Designing a minibinder against a Flexibacter DNA repair protein

The target is a DNA repair protein from [Flexibacter] sp. ATCC 35208, possibly just one domain of it. Its site is mostly helical, with hydrophobic side chains lying beside basic and polar ones.

Target sequence: MEELLIESTRLKAAEVELIYKSRVKVADRFVIASSKDAYRLLSGTWNKDTIEMREELKVVFLNRAGHVLGIMTNSTGGIDATTVEIRHIFAAALKAHACSIIISHNHPSGALKPSRADDMMTEGIKQAGEILNIKLLDHLIVTTDGYFSYGDEGLIWPLFCSFHTQ

Starting minibinder, 67 residues: SLPEELRQARARYLNGEITPRQMKRALRRLLRAAEALGDVALATAVRAVHEANFGPRDVENDISGDD

In silico complex, binder last:
């Protein structure tokens, strides 16, 4: 079985690396329909040598059908509310023609609880995405033992305004 | 509103209705407005649109050098 090759795009130091393997048939594309799908993809592609050493941010770019267009690994340096890294995420999303994104970062400590910095960064990405019509679908915190999903916890979109009201 | 102006400028540029020079000028105006309002999300979005279309060069510098 041929595995979908998903490669990172980095937008620091004025460089963008996005590799999309166009030879993957539509029926064989990785499809994300849940936080569990996102975790399966991310855990399978996260470098085991770095997941416990330093914080990294990864961004999954999705089309309208929920097919993965690519994965970008942000540079090391931690996660904060600075606008520099957020703009690089959306520049890559715009170049990839993404309709939505999922962000993910690891906690080297193993903690599955969002920090205040995580919350502020998530809100900044959500707001920029709303301006650009590129929806932030979820934010996962990943460790070697599991994950936390902002989406599953109702922390990105208010539940009373959500899809549960028909 | 400023977010709608950004989206409209991008759409017009991608449709060929405005030139690269006109697009860069619109982005610089929008960036200055966003910064004056302290609107971090809009400033981020403007810089992302510029970077996606013209590279990582700073919006302010790119406008001044556009011919």
């Amino acid at each position: 079985m041929e595995e979908l090759l998903i490669e990172s795009t980095r937008l620091k130091a004025a460089e963008v690396e996005l590799i999309y393997k166009s030879r993957v048939k539509v029926a064989d594309r990785f499809v994300i329909a849940s936080s569990k799908d996102a975790y399966r993809l991310l855990s399978g592609t996260w470098n085991k040598d770095t997941i416990e050493m330093r914080e990294e941010l990864k961004v999954v770019f999705l089309n309208r059908a929920g097919h993965v267009l690519g994965i970008m690994t942000n540079s090391t340096g931690g996660i904060d509310a600075t606008t520099v890294e957020i703009r690089h995420i959306f520049a890559a999303a715009l170049k990839a023609h993404a309709c939505s994104i999922i962000i993910s970062h690891n906690h080297p400590s193993g903690a599955l609880k969002p920090s205040r910095a995580d919350d502020m960064m998530t809100e900044g990405i959500k707001q920029a995405g709303e301006i650009l019509n590129i929806k932030l679908l979820d934010h996962l915190i990943v460790t070697t033992d599991g994950y936390f999903s902002y989406g599953d916890e109702g922390l990105i979109w208010p539940l009373f305004c959500s899809f549960h009201t028909q | 509103s400023l977010p709608e102006e950004l989206r409209q400028a991008r759409a017009r540029y991608l449709n060929g209705e405005i030139t690269p020079r006109q697009m860069k000028r619109a982005l610089r105006r929008l960036l200055r407005a966003a910064e004056a309002l302290g609107d971090v999300a809009l400033a981020t979005a403007v810089r992302a649109v510029h970077e996606a279309n013209f590279g990582p060069r700073d919006v302010e510098n790119d406008i001044s050098g556009d011919d």

At the start, the binder's third helix supplies most of the interface, lying against target I86, R87, F90, A91, L94, Q127, I131 and L132. Its first helix also reaches target L94 and I131. All structures and changes in binding described here are computed, and none has been checked by experiment. Each trial makes one or more swaps in the reference, the best design so far, and is compared with it.

1. What does A45->L, in the binder's third helix, do? It is predicted to impair binding severely. Binder A45 rests against target I131 and L132, whereas the leucine variant cannot be placed reliably on the target. Leucine suits such hydrophobic neighbours chemically, so the likely trouble is size: there may be room for little more than a methyl group. A45 stays.

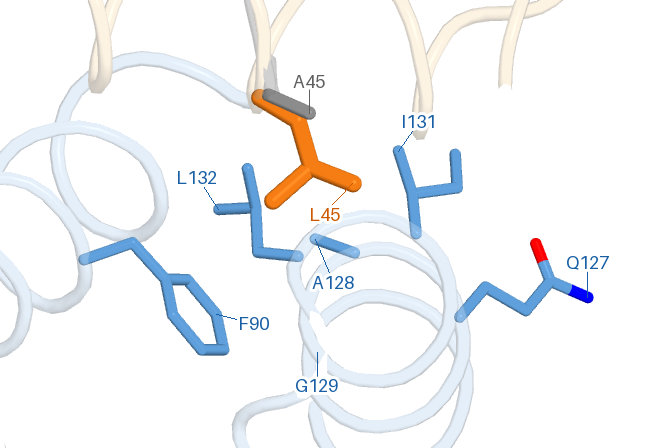
A45->L is overlaid on the reference pose near target F90, I131 and L132, with the old side chain gray, the new one orange and target residues blue. Each close-up shows one of several predicted models, with close polar atoms joined by dashes; the text follows the consensus of the predictions, so the two can differ.

2. How does the binder fare with A48->N in the third helix and P56->T in the loop after it? Together they are predicted to impair binding greatly. Binder A48 lies against target R87 and F90, while P56 has no lasting contact, and the variant finds no dependable fit. A larger, polar amide beside F90 is a plausible cause, but the swaps cannot be separated. Neither is kept.

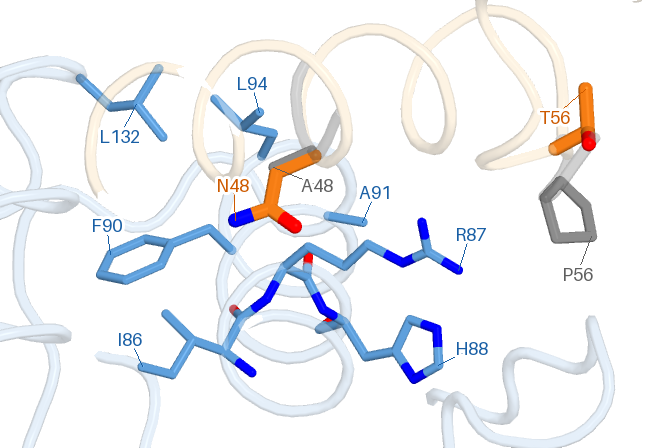
A48->N and P56->T are overlaid on the reference pose, with target R87, F90 and A91 among the residues shown.

3. What follows from V49->F in the third helix? The swap is predicted to impair binding sharply. Binder V49 only grazes target L94 and L132, and with phenylalanine the binding arrangement becomes uncertain. A light contact need not mean spare room, and the ring may be too bulky to fit between the helices. Valine remains.

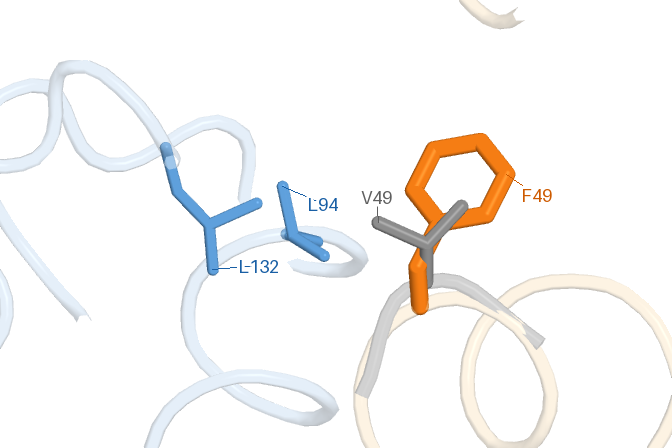
V49->F is superimposed on the reference pose beside target L94 and L132.

4. What happens with A52->K, near the end of the third helix? Lysine is predicted to impair binding by a wide margin. Binder A52 sits against target A91 and L94, and no convincing complex forms in the model once it is replaced. A long, charged chain probably suits this nonpolar patch poorly, and nearby target K95 could repel it. The swap is dropped.

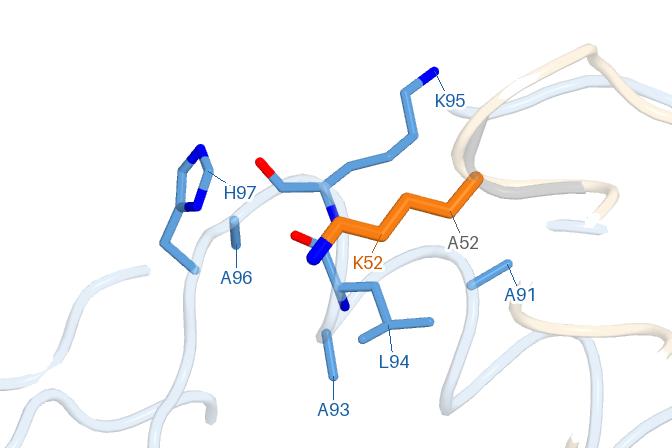
A52->K is laid onto the reference pose near target A91, L94 and K95.

5. How does V40->N, early in the third helix, affect the design? It is predicted to impair binding heavily. Binder V40 has no consistent partner on the target, yet the variant cannot be positioned with confidence, so the contacts offer no explanation. One possibility is that asparagine unsettles the start of the helix. The reference stands.

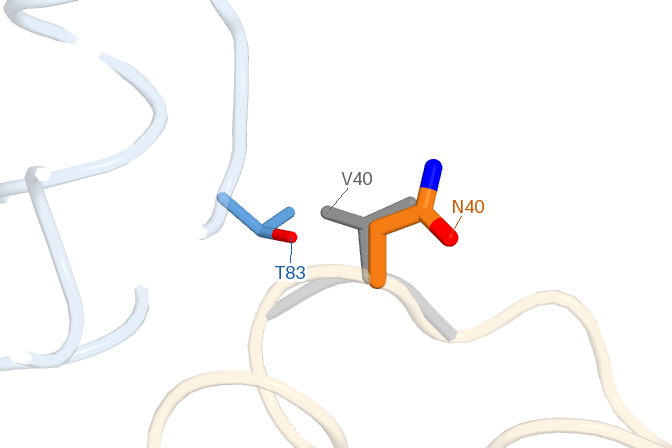
V40->N is overlaid on the reference pose with target T83.

6. What is the effect of A48->P, in the middle of the third helix? Proline is predicted to impair binding severely. The fit of binder A48 against target R87 and F90 gives way to an uncertain placement. Proline lacks the backbone NH needed for a helical hydrogen bond, so it may distort the helix just where it meets the target. A48 is retained.

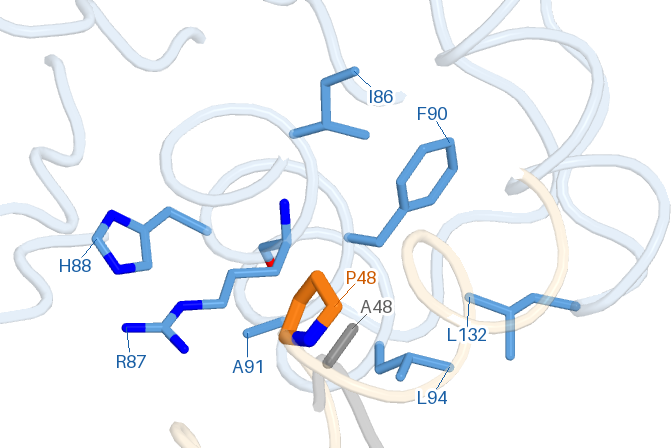
A48->P is superimposed on the reference pose near target R87, F90 and L94.

7. What does P56->D do in the loop after the third helix? It is predicted to improve binding greatly. Neither residue holds a steady target contact in this comparison, but a close approach between binder R47 and target R87, both positive, disappears. The added negative charge may ease that repulsion, and removing proline may also free the loop. This design becomes the reference.

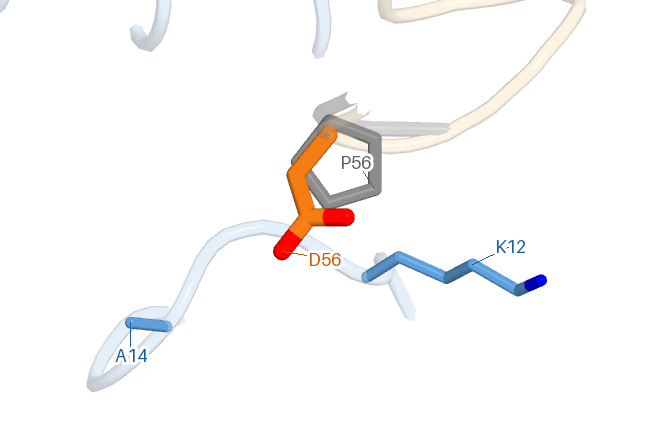
P56->D is shown with target K12 and A14.

8. With D56 in place, how does V49->F fare? Again it is predicted to impair binding strongly. Binder V49 now rests firmly against target L94, while the phenylalanine variant has no trustworthy bound arrangement. The same result in two backgrounds supports the idea that this space suits a compact hydrophobic side chain. V49 stays.

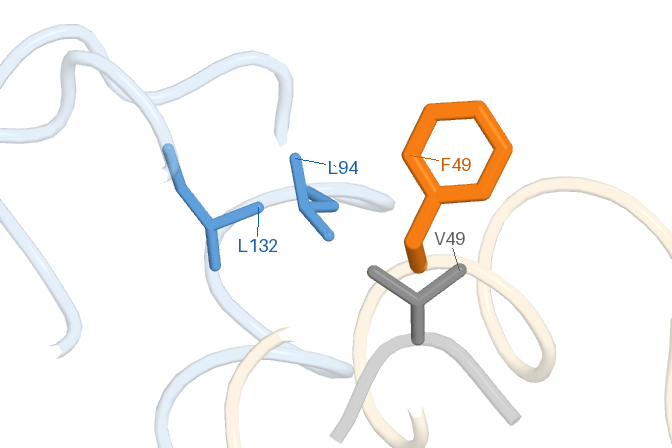
V49->F is shown beside target L94 and L132.

9. What comes of E60->Y, farther along the binder's loop? Tyrosine is predicted to improve binding. The swap trades a negative charge for an aromatic ring, but neither side chain touches the target consistently, so the contacts leave the gain unexplained. Y60 joins D56 in the new reference.

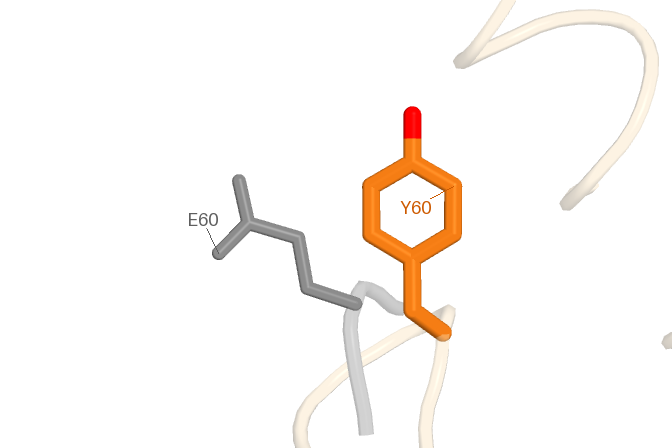
E60->Y is shown with no target residue near enough to draw.

10. How do L6->V in the first helix and E51->G in the third act together? They are predicted to impair binding markedly, a large setback. Binder L6 brushes target I131 and L132, and valine brushes only L132. In the reference, binder E51 forms a salt bridge with target R87, hydrogen-bonds to H88 and lies against H88 and A91. Glycine keeps just a faint touch on A91, although binder D56 gains a hydrogen bond to target H88. Losing the glutamate is the likelier cause, but neither swap is tested alone. Both are discarded.

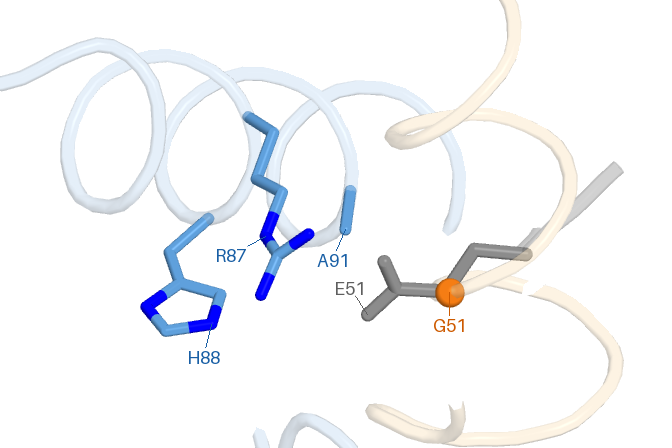
E51->G is shown with target R87, H88 and A91.

11. What happens with S64->R, in the binder's tail? Arginine is predicted to impair binding drastically. Binder S64 makes no regular contact, and the variant has no reliable position on the target. The contacts do not account for this, though extra positive charge may be unwelcome near a site with basic residues. Serine remains.

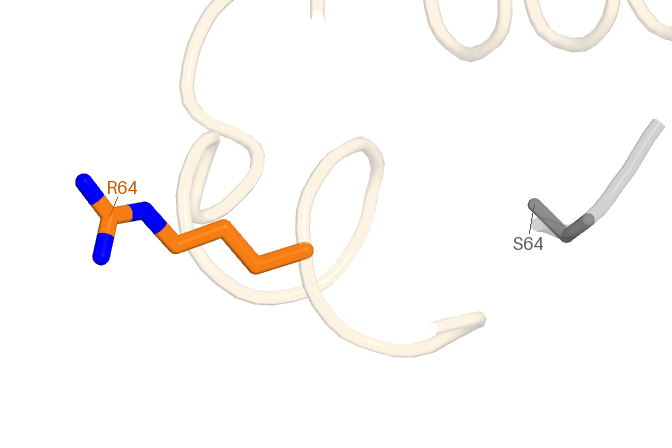
S64->R is overlaid on the reference pose, with no target residue close enough to draw.

12. What do A48->S and E51->I, both in the third helix, do? The pair is predicted to impair binding severely. The binder shifts, and neither new residue holds on to the target: position 48 leaves target R87 and F90, and position 51 leaves R87, H88 and A91. Binder L42 also parts from target I131, and binder V49 from target L94. A salt bridge that binder D56 by now makes with target R87 goes too. Either a hydroxyl in a snug spot or the missing acid could be responsible. The reference is unchanged.

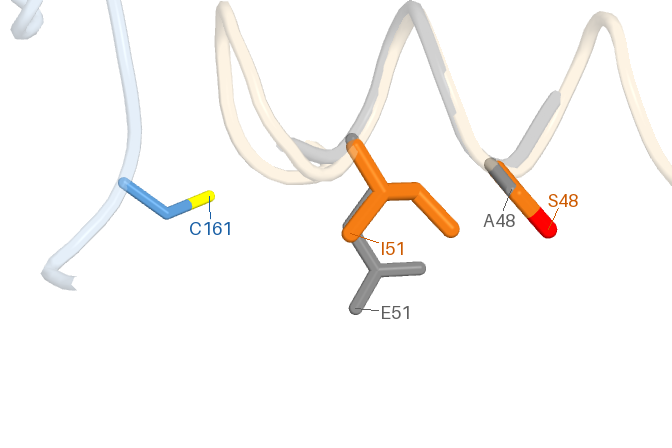
A48->S and E51->I are shown with target C161, the old binder laid onto the new pose.

13. How does the design respond to R47->Y and A52->W in the third helix? These swaps are predicted to impair binding. Binder Y47 lies against target R87 as arginine does, while W52 meets target L94 and K95 in place of A91 and L94. Binder P3 and T44 gain contact with target I131 and A128, respectively, but binder V49 loses target L94, and binder E51 loses its salt bridge to target R87. The bulky rings may nudge the helix out of its seat, with the share of each unknown. Neither is carried forward.

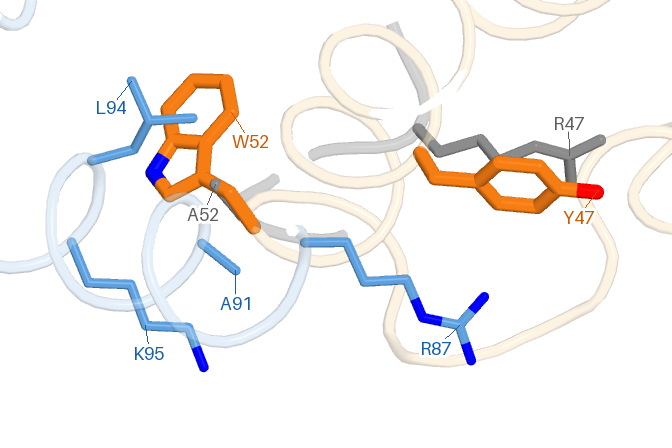
R47->Y and A52->W are shown with target R87, A91, L94 and K95.

14. What results from N53->E at the end of the third helix and I63->D in the tail? The combination is predicted to improve binding. Neither position engages the target steadily before or after, though binder P3 settles against target I131. Added negative charge may complement the site's basic residues from a distance, but neither swap can be credited alone. Both enter the reference.

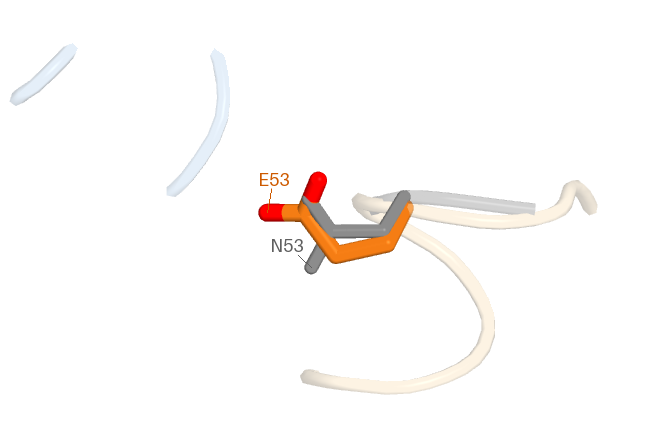
N53->E is shown with no target residue within drawing range.

15. What does A48->V do in the third helix? Valine is predicted to impair binding greatly. It keeps alanine's contacts with target R87 and F90 and adds L94 and L132, while binder R7 reaches target N133. However, binder A41, T44 and E51 stop resting against target Q127, I86 and H88, respectively. The branched side chain probably props the helix away, gaining local contact at its neighbours' expense. A48 stays.

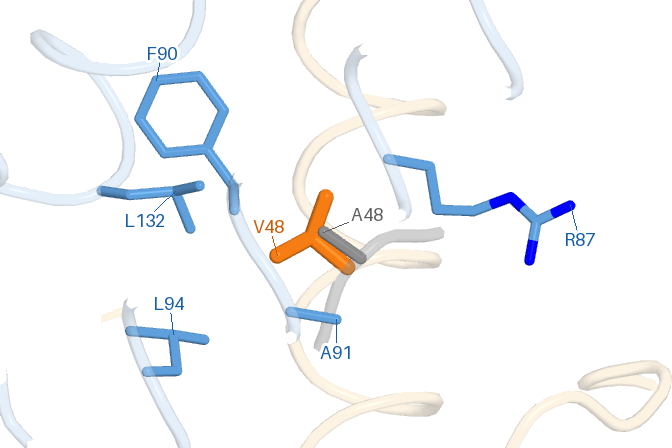
A48->V is shown among target R87, F90, A91, L94 and L132.

16. How does P3->G, at the start of the first helix, turn out? It is predicted to leave binding about the same. Binder P3 leans on target I131, which glycine only skims, and binder R7 picks up a contact with target N133. The proline contact may be minor, or the new one may offset its loss. The reference keeps P3.

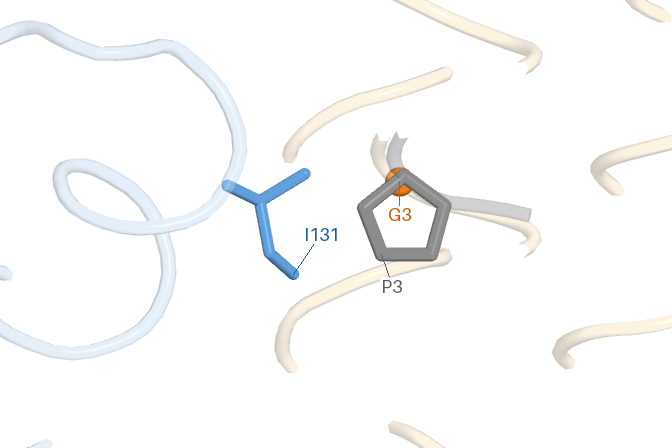
P3->G is shown beside target I131.

17. What is the effect of A52->D in the third helix? Aspartate is predicted to impair binding severely. Where binder A52 fits against target A91 and L94, the variant yields no dependable complex. Since lysine also fares badly, the sign of the charge seems less important than keeping a small, nonpolar group here, which also fits the tryptophan trial. Alanine is kept.

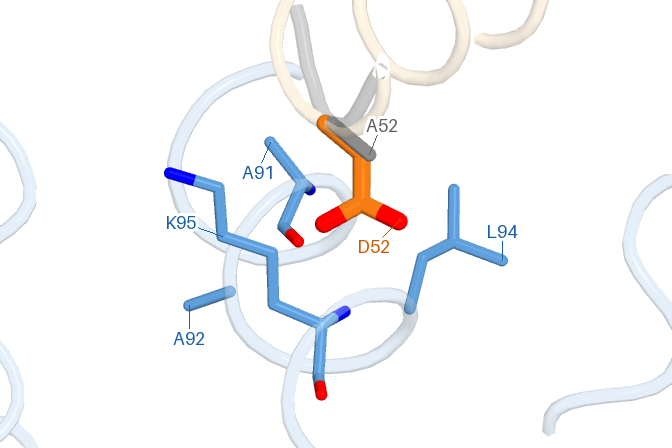
A52->D is overlaid on the reference pose near target A91, L94 and K95.

The best design is that of trial 14, carrying N53->E, P56->D, E60->Y and I63->D. Together these are predicted to improve binding greatly over the start, and the interface is modelled with confidence.

Final sequence: SLPEELRQARARYLNGEITPRQMKRALRRLLRAAEALGDVALATAVRAVHEAEFGDRDVYNDDSGDD

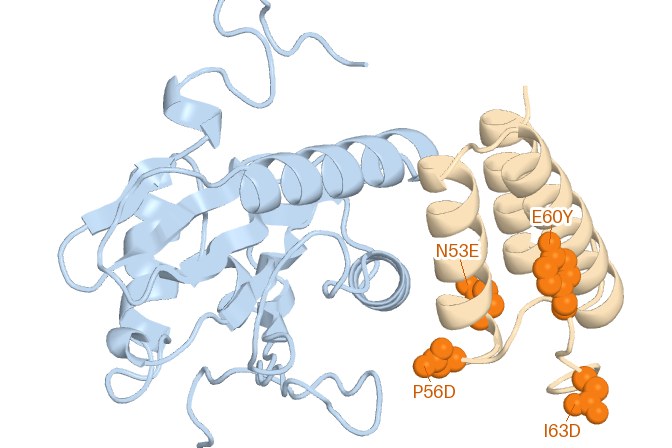
The final complex shows the target in pale blue and the binder in pale orange, with side chains that differ from the start as orange spheres.

The predictions favor a third helix that lies close against the target's hydrophobic surface, with alanine at binder positions 45, 48 and 52 and a compact valine at 49. These cover target F90, A91, L94, I131 and L132, and binder A41, L42, T44 and R47 extend the contact. In the first helix, binder R7 hydrogen-bonds to the backbone of target I131 and binder R10 rests on target L94, though neither is tested, while P3 appears replaceable.

Beside target R87 and H88, the predictions favor acidic residues: binder E51 and D56 both form salt bridges with R87, and E51 also hydrogen-bonds to H88. The retained swaps all lie beyond the closely fitted helical face and mostly add negative charge, although E60->Y shows that charge is not the whole story. The changes to avoid are added bulk at binder 45, 48, 49 or 52, charge at 52, proline at 48, asparagine at 40 and arginine at 64. On the weaker evidence of paired swaps, the predictions also favor keeping position 48 nonpolar and leaving E51 in place.